The target is phospholipase A2 homolog otoconin-22 from Xenopus laevis.

Target sequence: TPAQFDEMIKVTTIIYGLANFSDYGCHCGLNNQGMPVDDIDWCCHSQDCCYNKAEMSGCNPVTQTYRFYVEEQKKVECMKASNRCEKMICECDEKAANCFRKELEDYNIYFRNFSSLGACRGPRPFC

Starting minibinder: SLSPEERRRLARILRRHIRQLVDHIRRAPSPAFAAAERAEFIRQASEVFQVSPDSLRRAIDRALQ

In silico complex, binder last:
Amino acid sequence: TPAQFDEMIKVTTIIYGLANFSDYGCHCGLNNQGMPVDDIDWCCHSQDCCYNKAEMSGCNPVTQTYRFYVEEQKKVECMKASNRCEKMICECDEKAANCFRKELEDYNIYFRNFSSLGACRGPRPFC
Amino acid sequence: SLSPEERRRLARILRRHIRQLVDHIRRAPSPAFAAAERAEFIRQASEVFQVSPDSLRRAIDRALQ
Repeated sequence: TPAQFDEMIKVTTIIYGLANFSDYGCHCGLNNQGMPVDDIDWCCHSQDCCYNKAEMSGCNPVTQTYRFYVEEQKKVECMKASNRCEKMICECDEKAANCFRKELEDYNIYFRNFSSLGACRGPRPFC
Repeated sequence: SLSPEERRRLARILRRHIRQLVDHIRRAPSPAFAAAERAEFIRQASEVFQVSPDSLRRAIDRALQ
């Protein structure tokens, strides 16, 4: 769920949480139109694609919880789950959080609330 | 609390954003527009980076000198 994802982001990046990515660029949060504006926005586009695959398999990333643990160097690992959906959703979030960590120094506050400016036009990239 | 490496990383991010703000202020059409841009930057950056508004004001003032 978003609660676990928020915890992942905080652990992997230290300085960020879900609030920093809940409305960013063209693909972070509920937005999903136009070309991604930067590498962080590409992380979000990839997570959207990952969530779509989970949803097509009958999973619900908004409501289904999972567990994870933190290894040295702030890497998260999904626990072996008895439920396939928990594993799929956790892996979607793990990839996104690791992606944010990799790109964390490129965070740009001018891309917050970016979609409300009408700049997210045109088709989005395929998954 | 932040480690020395995390503090250096945060400092790099903040310096880049302050440079962007200075560029915006220099292109501002009026002093009122520049003041609004500065105030909104301080509000957002303090939330995003969890740094005090006073620290941001001092850093911005240094960069504008």

All structures here are computer models, and every binding effect is predicted from them, not measured.

The first candidate, Q44D in the binder's second helix, is predicted to bind worse than the starting design. Gln44 rests against target Ile109, whereas the Asp variant cannot be placed reliably on the target. A shorter, charged side chain may be a poor neighbour for that hydrophobic residue. The starting design remains the incumbent.

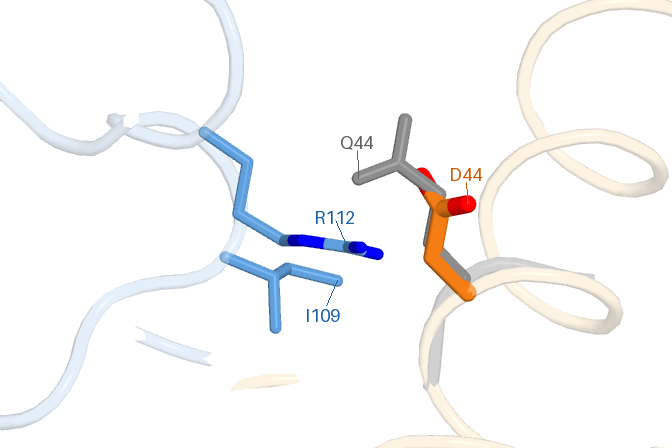
Q44D laid onto the earlier pose near target Ile109 and Arg112, with the old side chain gray, the new one orange and target residues blue. The close-ups each come from a single predicted structure, whose polar contacts are dashed; the text follows the consensus of the predictions, so the two can differ.

R9Y, in the first helix, also underperforms in silico. Arg9 lies against target Leu104 and Glu105 and forms a salt bridge with the latter. Tyrosine replaces a flexible cation with a neutral ring, but without a trustworthy pose, the effects of charge and shape cannot be separated.

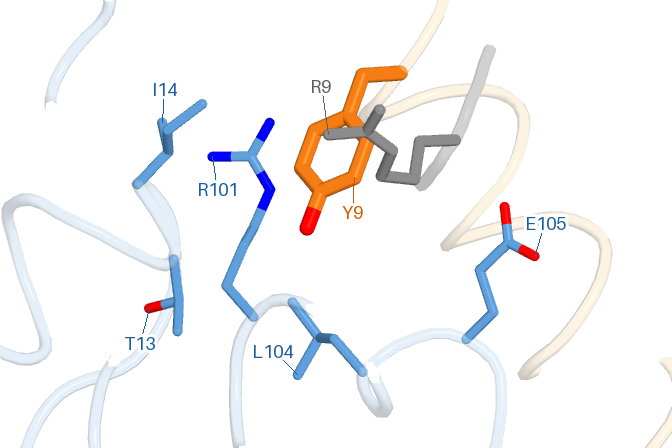
R9Y with target Thr13, Ile14, Arg101, Leu104 and Glu105.

With I13P, predicted binding is far worse. Ile13 sits within the first helix, touching target Glu105, and the variant has no dependable docked structure. Proline lacks the backbone NH that helical hydrogen bonding needs, so it probably distorts the helix itself.

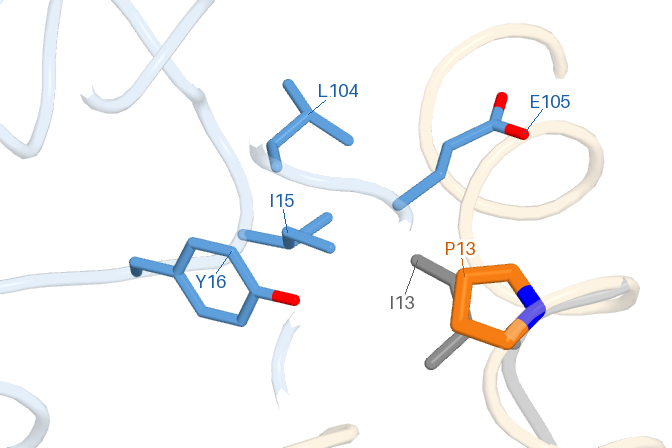
I13P laid onto the earlier pose, with target Ile15, Tyr16, Leu104 and Glu105.

H24M, farther along that helix, is predicted to bind worse. His24 leans on target Tyr110, while the placement of the Met variant is uncertain. The tyrosine may prefer a more polar partner than methionine.

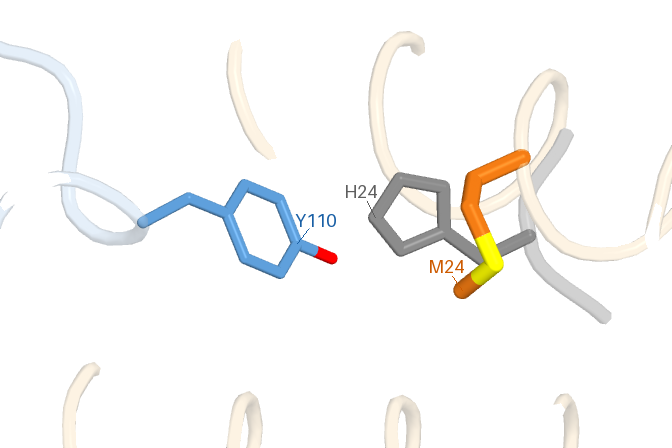
H24M beside target Tyr110.

The second-helix edit E47D underperforms the incumbent in silico. Glu47 makes a salt bridge with target Arg112. Aspartate keeps the charge but is one methylene shorter, so reach is a plausible problem, though there is no reliable pose to confirm it.

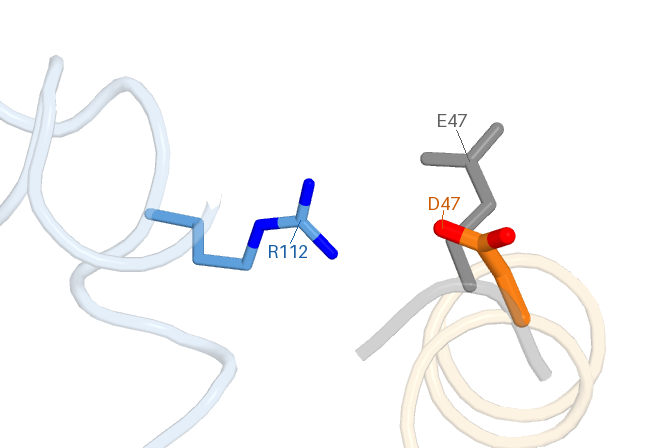
E47D beside target Arg112.

H17N, in the first helix, is predicted to bind far better. Like His17, Asn17 hydrogen bonds to the backbone of target Tyr107 and Ile109 and nestles against Ile109. Since the partners are unchanged, the compact amide may simply fit this target loop better than the ring does. Elsewhere, binder Arg9 and Leu10 gain contact with target Ile14, Arg9 adds a hydrogen bond to the backbone of target Arg101, and binder Phe49 leaves target Tyr16, which suggests that the binder settles a little differently. This candidate becomes the incumbent.

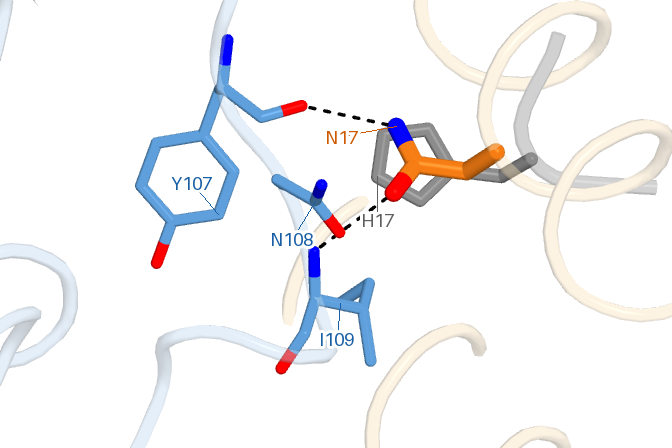
H17N with target Tyr107, Asn108 and Ile109.

On that background, R9S leaves predicted binding about the same. Arg9 touches target Ile14, Leu104 and Glu105, bonds to the Arg101 backbone and pairs with the Glu105 charge. Ser9 offers only a hydrogen bond to Glu105. The contacts do not explain why so much can go at no apparent cost, but they caution against blaming the earlier tyrosine result on charge alone. Arg9 stays.

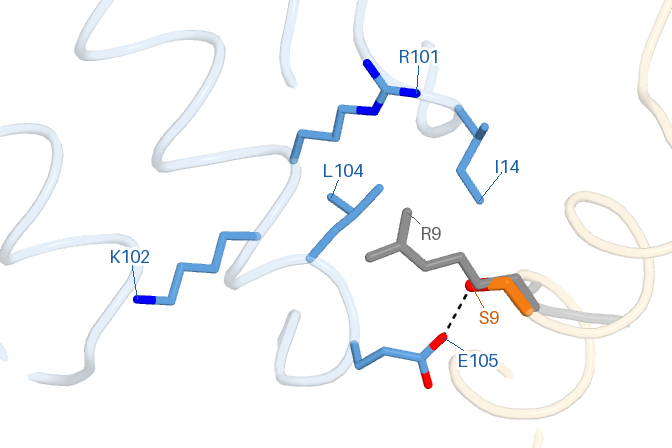
R9S with target Ile14, Arg101, Lys102, Leu104 and Glu105.

The H24R candidate outperforms the incumbent in silico. Both side chains lie against target Tyr110, and the gain comes despite the loss of a hydrogen bond from binder Gln20 to target Asn108. Arginine's long reach and positive guanidinium group could allow a cation-pi interaction with the tyrosine ring, which methionine cannot provide. Arg24 is carried forward alongside Asn17.

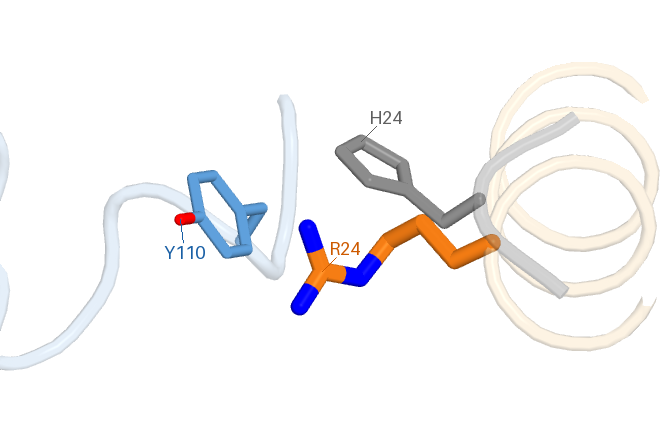
H24R beside target Tyr110.

N17L is predicted to bind far worse. Leucine touches target Ile109, but its side chain cannot make asparagine's hydrogen bonds to the Tyr107 and Ile109 backbone. Binder Arg16 also loses its bond to the backbone of target Asp106. Leucine and asparagine are similar in shape, so the likely cost is covering polar backbone groups without giving them a partner.

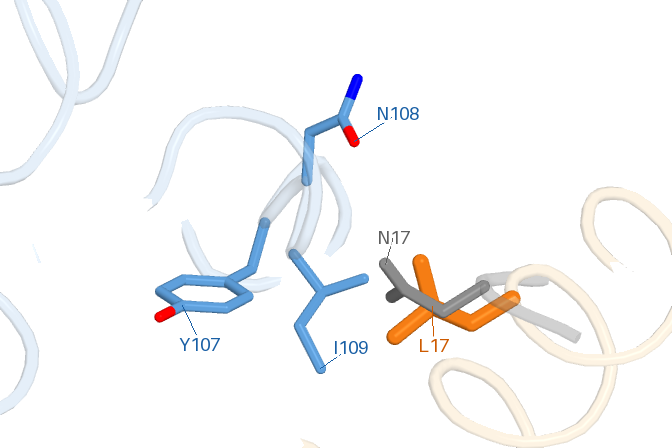
N17L with target Tyr107, Asn108 and Ile109.

A45S, in the second helix, makes no appreciable difference in silico. Alanine and serine both only graze target Ile109, so the added hydroxyl seems to have little to gain or disturb. The incumbent keeps Ala45.

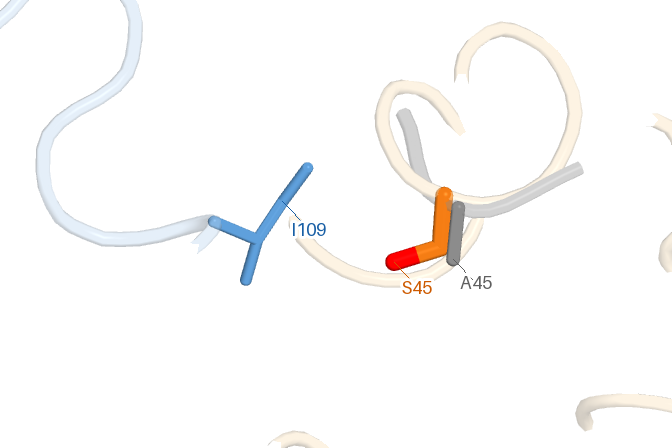
A45S beside target Ile109.

Next door, Q44E yields a candidate predicted to bind better. In the incumbent, Gln44 contacts target Ile109 and Arg112 and hydrogen bonds to the arginine. Glu44 keeps the Ile109 contact and forms a salt bridge with Arg112. On the first helix, Arg16 trades its backbone hydrogen bond with target Asp106 for a salt bridge, and Gln20 picks up a hydrogen bond to target Asn108 and contact with Tyr110. Glutamate supplies charge at glutamine's length, which may be what aspartate lacked, although Q44D was tried on a different background. Glu44 joins the incumbent.

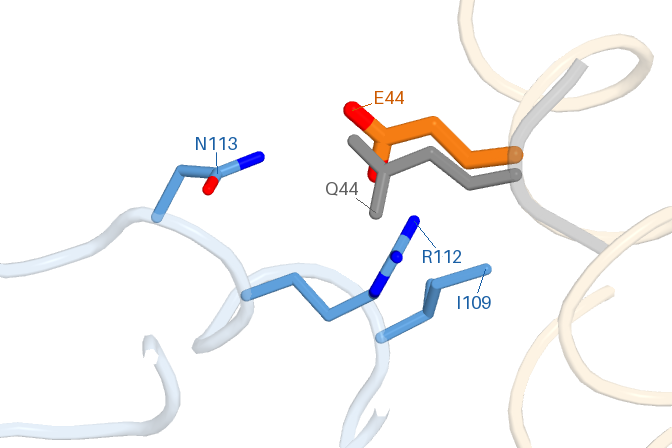
Q44E with target Ile109, Arg112 and Asn113.

L21F, in the first helix, underperforms in silico. Leu21 only brushes target Tyr110, and Phe21 finds no lasting target contact. Meanwhile, binder Arg16 loses its salt bridge to target Asp106, and binder Gln20 loses hold of target Asn108 and Tyr110. The larger ring may shift how the helix sits while contributing nothing of its own.

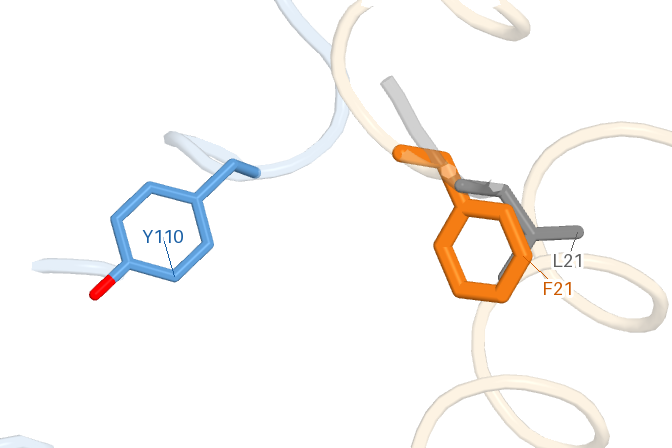
L21F beside target Tyr110.

Predicted binding is essentially unchanged by F33H. Neither residue at this second-helix position engages the target consistently, which fits the neutral result. A new contact between binder Phe49 and target Ile15 brings no evident benefit, and the edit is not kept.

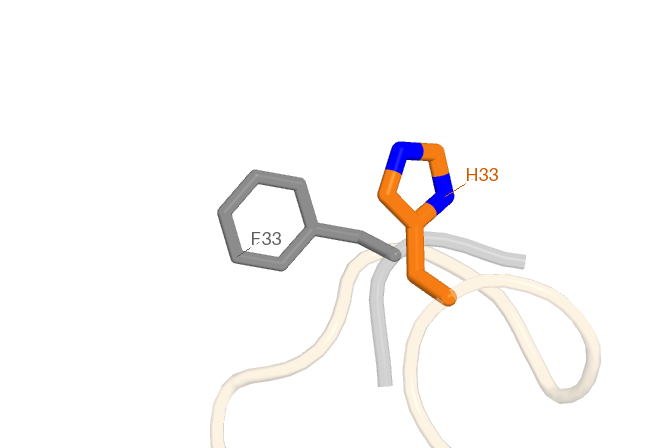
F33H, with no target residue close enough to be drawn.

R16K, in the first helix, performs on a par with the incumbent in silico. Lysine reproduces both the hydrogen bond to the backbone of target Glu105 and the salt bridge with Asp106. Either long, positive side chain appears to serve, and Arg16 is retained.

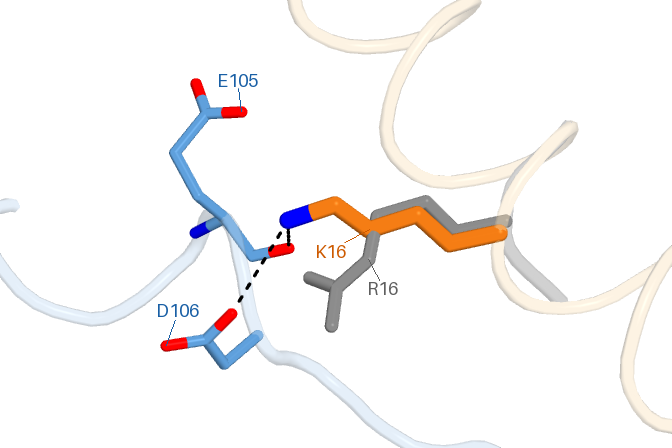
R16K with target Glu105 and Asp106.

The candidate carrying V48Y in the second helix is predicted to bind far worse. Val48 fits against target Tyr107 and Arg112. Tyr48 still touches Arg112 but exchanges Tyr107 for target Asn20, while binder Gln20 loses its contacts with target Asn108 and Tyr110. The space probably suits a small branched side chain, and a bulky ring may push the interface out of alignment.

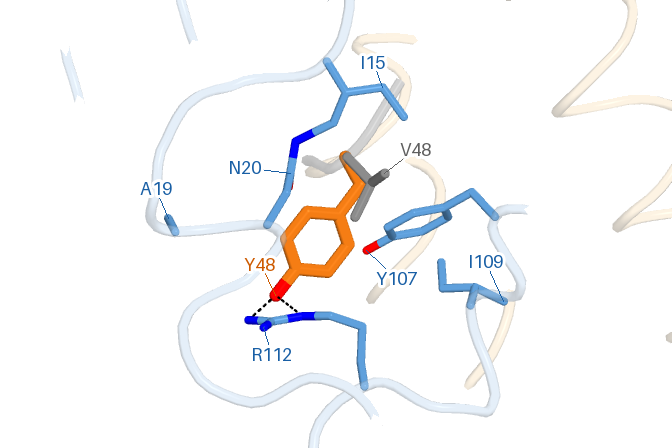
V48Y with target Ile15, Ala19, Asn20, Tyr107, Ile109 and Arg112.

R24W underperforms the incumbent in silico. Tryptophan still lies against target Tyr110, but binder Gln20 no longer does. New contacts from binder Arg9 to target Leu104 and from binder Arg16 to the target's Asp106 backbone do not make up the difference. A broad aromatic surface seems to be no substitute for arginine's charge.

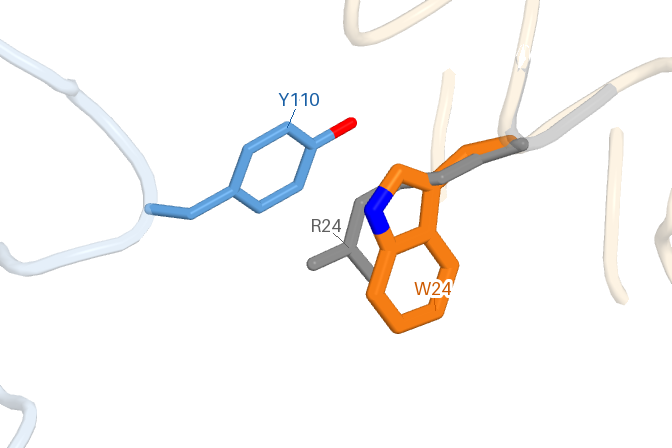
R24W beside target Tyr110.

Restoring the original residue with R24H gives worse predicted binding. His24 keeps the contact with target Tyr110, and hydrogen bonds appear from binder Glu37 to Tyr110 and from binder Arg16 to the backbone of target Asp106. These gains do not account for the decline, but arginine now beats the mostly neutral histidine on two backgrounds.

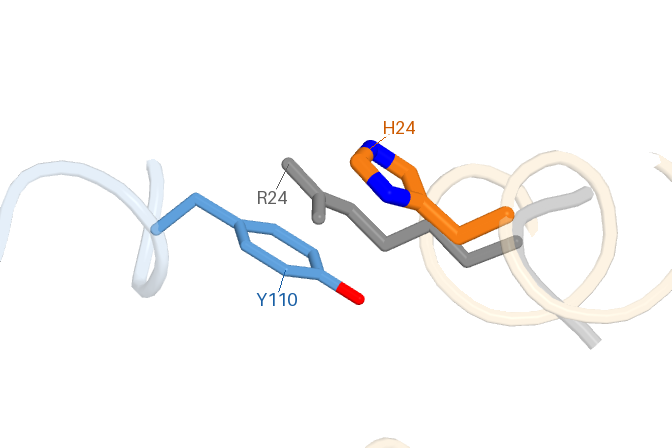
R24H beside target Tyr110.

L21S is predicted to bind about as well as the incumbent. Serine, like leucine, makes only glancing contact with target Tyr110. Taken with L21F, this suggests that the position tolerates shrinking better than added bulk. Leu21 stays.

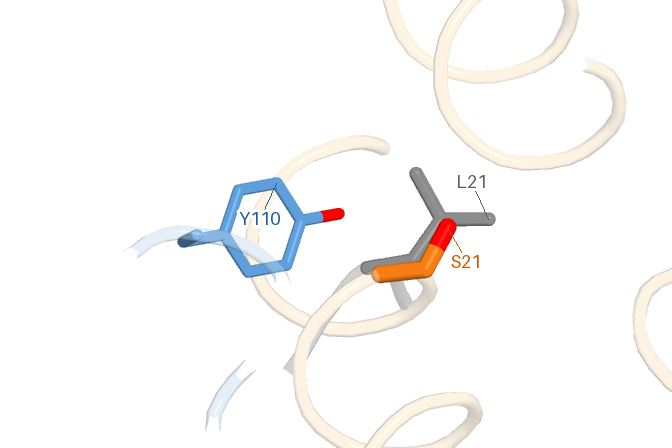
L21S beside target Tyr110.

With R24F, the candidate underperforms in silico. Phe24 hardly reaches target Tyr110, where Arg24 sits snugly. Binder Arg16 also loses its salt bridge to target Asp106, although binder Arg9 gains contact with target Leu104. Once more, a neutral ring appears to suit this spot less than a long cation.

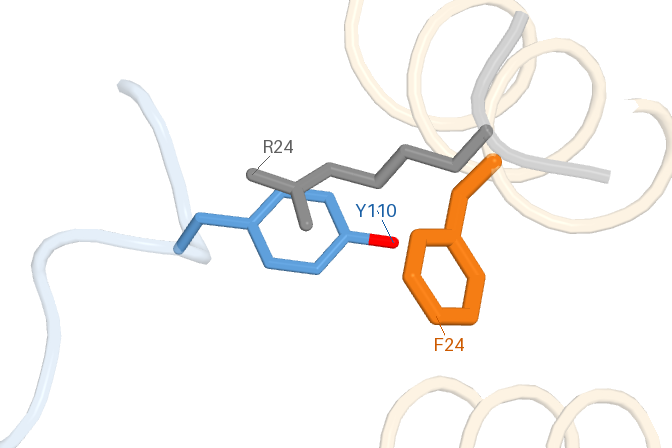
R24F beside target Tyr110.

The best design overall carries H17N, H24R and Q44E, and is predicted to bind far better than the starting minibinder, with a confidently modelled interface.

Final sequence: SLSPEERRRLARILRRNIRQLVDRIRRAPSPAFAAAERAEFIREASEVFQVSPDSLRRAIDRALQ

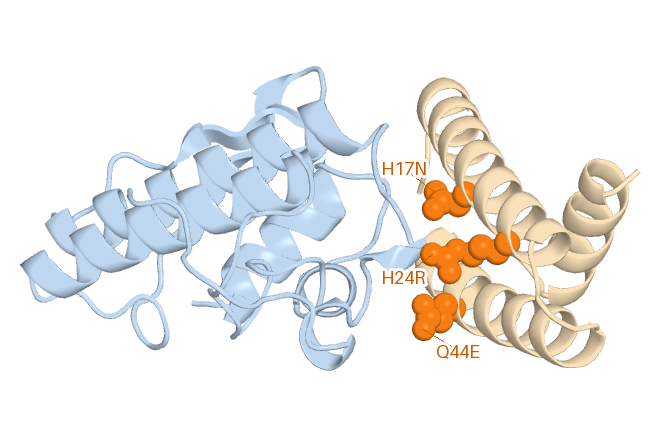
The whole final complex, with the target pale blue, the binder pale orange and the side chains changed by H17N, H24R and Q44E as orange spheres.

For this target, the predictions favor a binder whose two helices engage the stretch from Leu104 to Arg112. On the first helix, they favor a compact hydrogen-bonding residue at position 17, with Asn the best tried, facing the backbone of target Tyr107 and Ile109. At position 24, against target Tyr110, Arg is preferred to His, Trp or Phe, and Met trails His. Position 16 can be Arg or Lys opposite target Asp106. In the final model, binder Arg9, Arg12 and Ile13 surround target Glu105, binder Gln20 meets target Asn108 and Tyr110, and the binder's N-terminal residues cover target Ile14, although position 9 also accepts Ser.

On the second helix, the predictions favor Glu at positions 44 and 47, apparently for the charge and length to pair with target Arg112, and a small hydrophobic residue such as Val at 48 against target Tyr107. They argue against Pro at 13, a nonpolar residue like Leu at 17, shortening 44 or 47 to Asp, and the aromatic replacements tried at 9, 21, 24 and 48.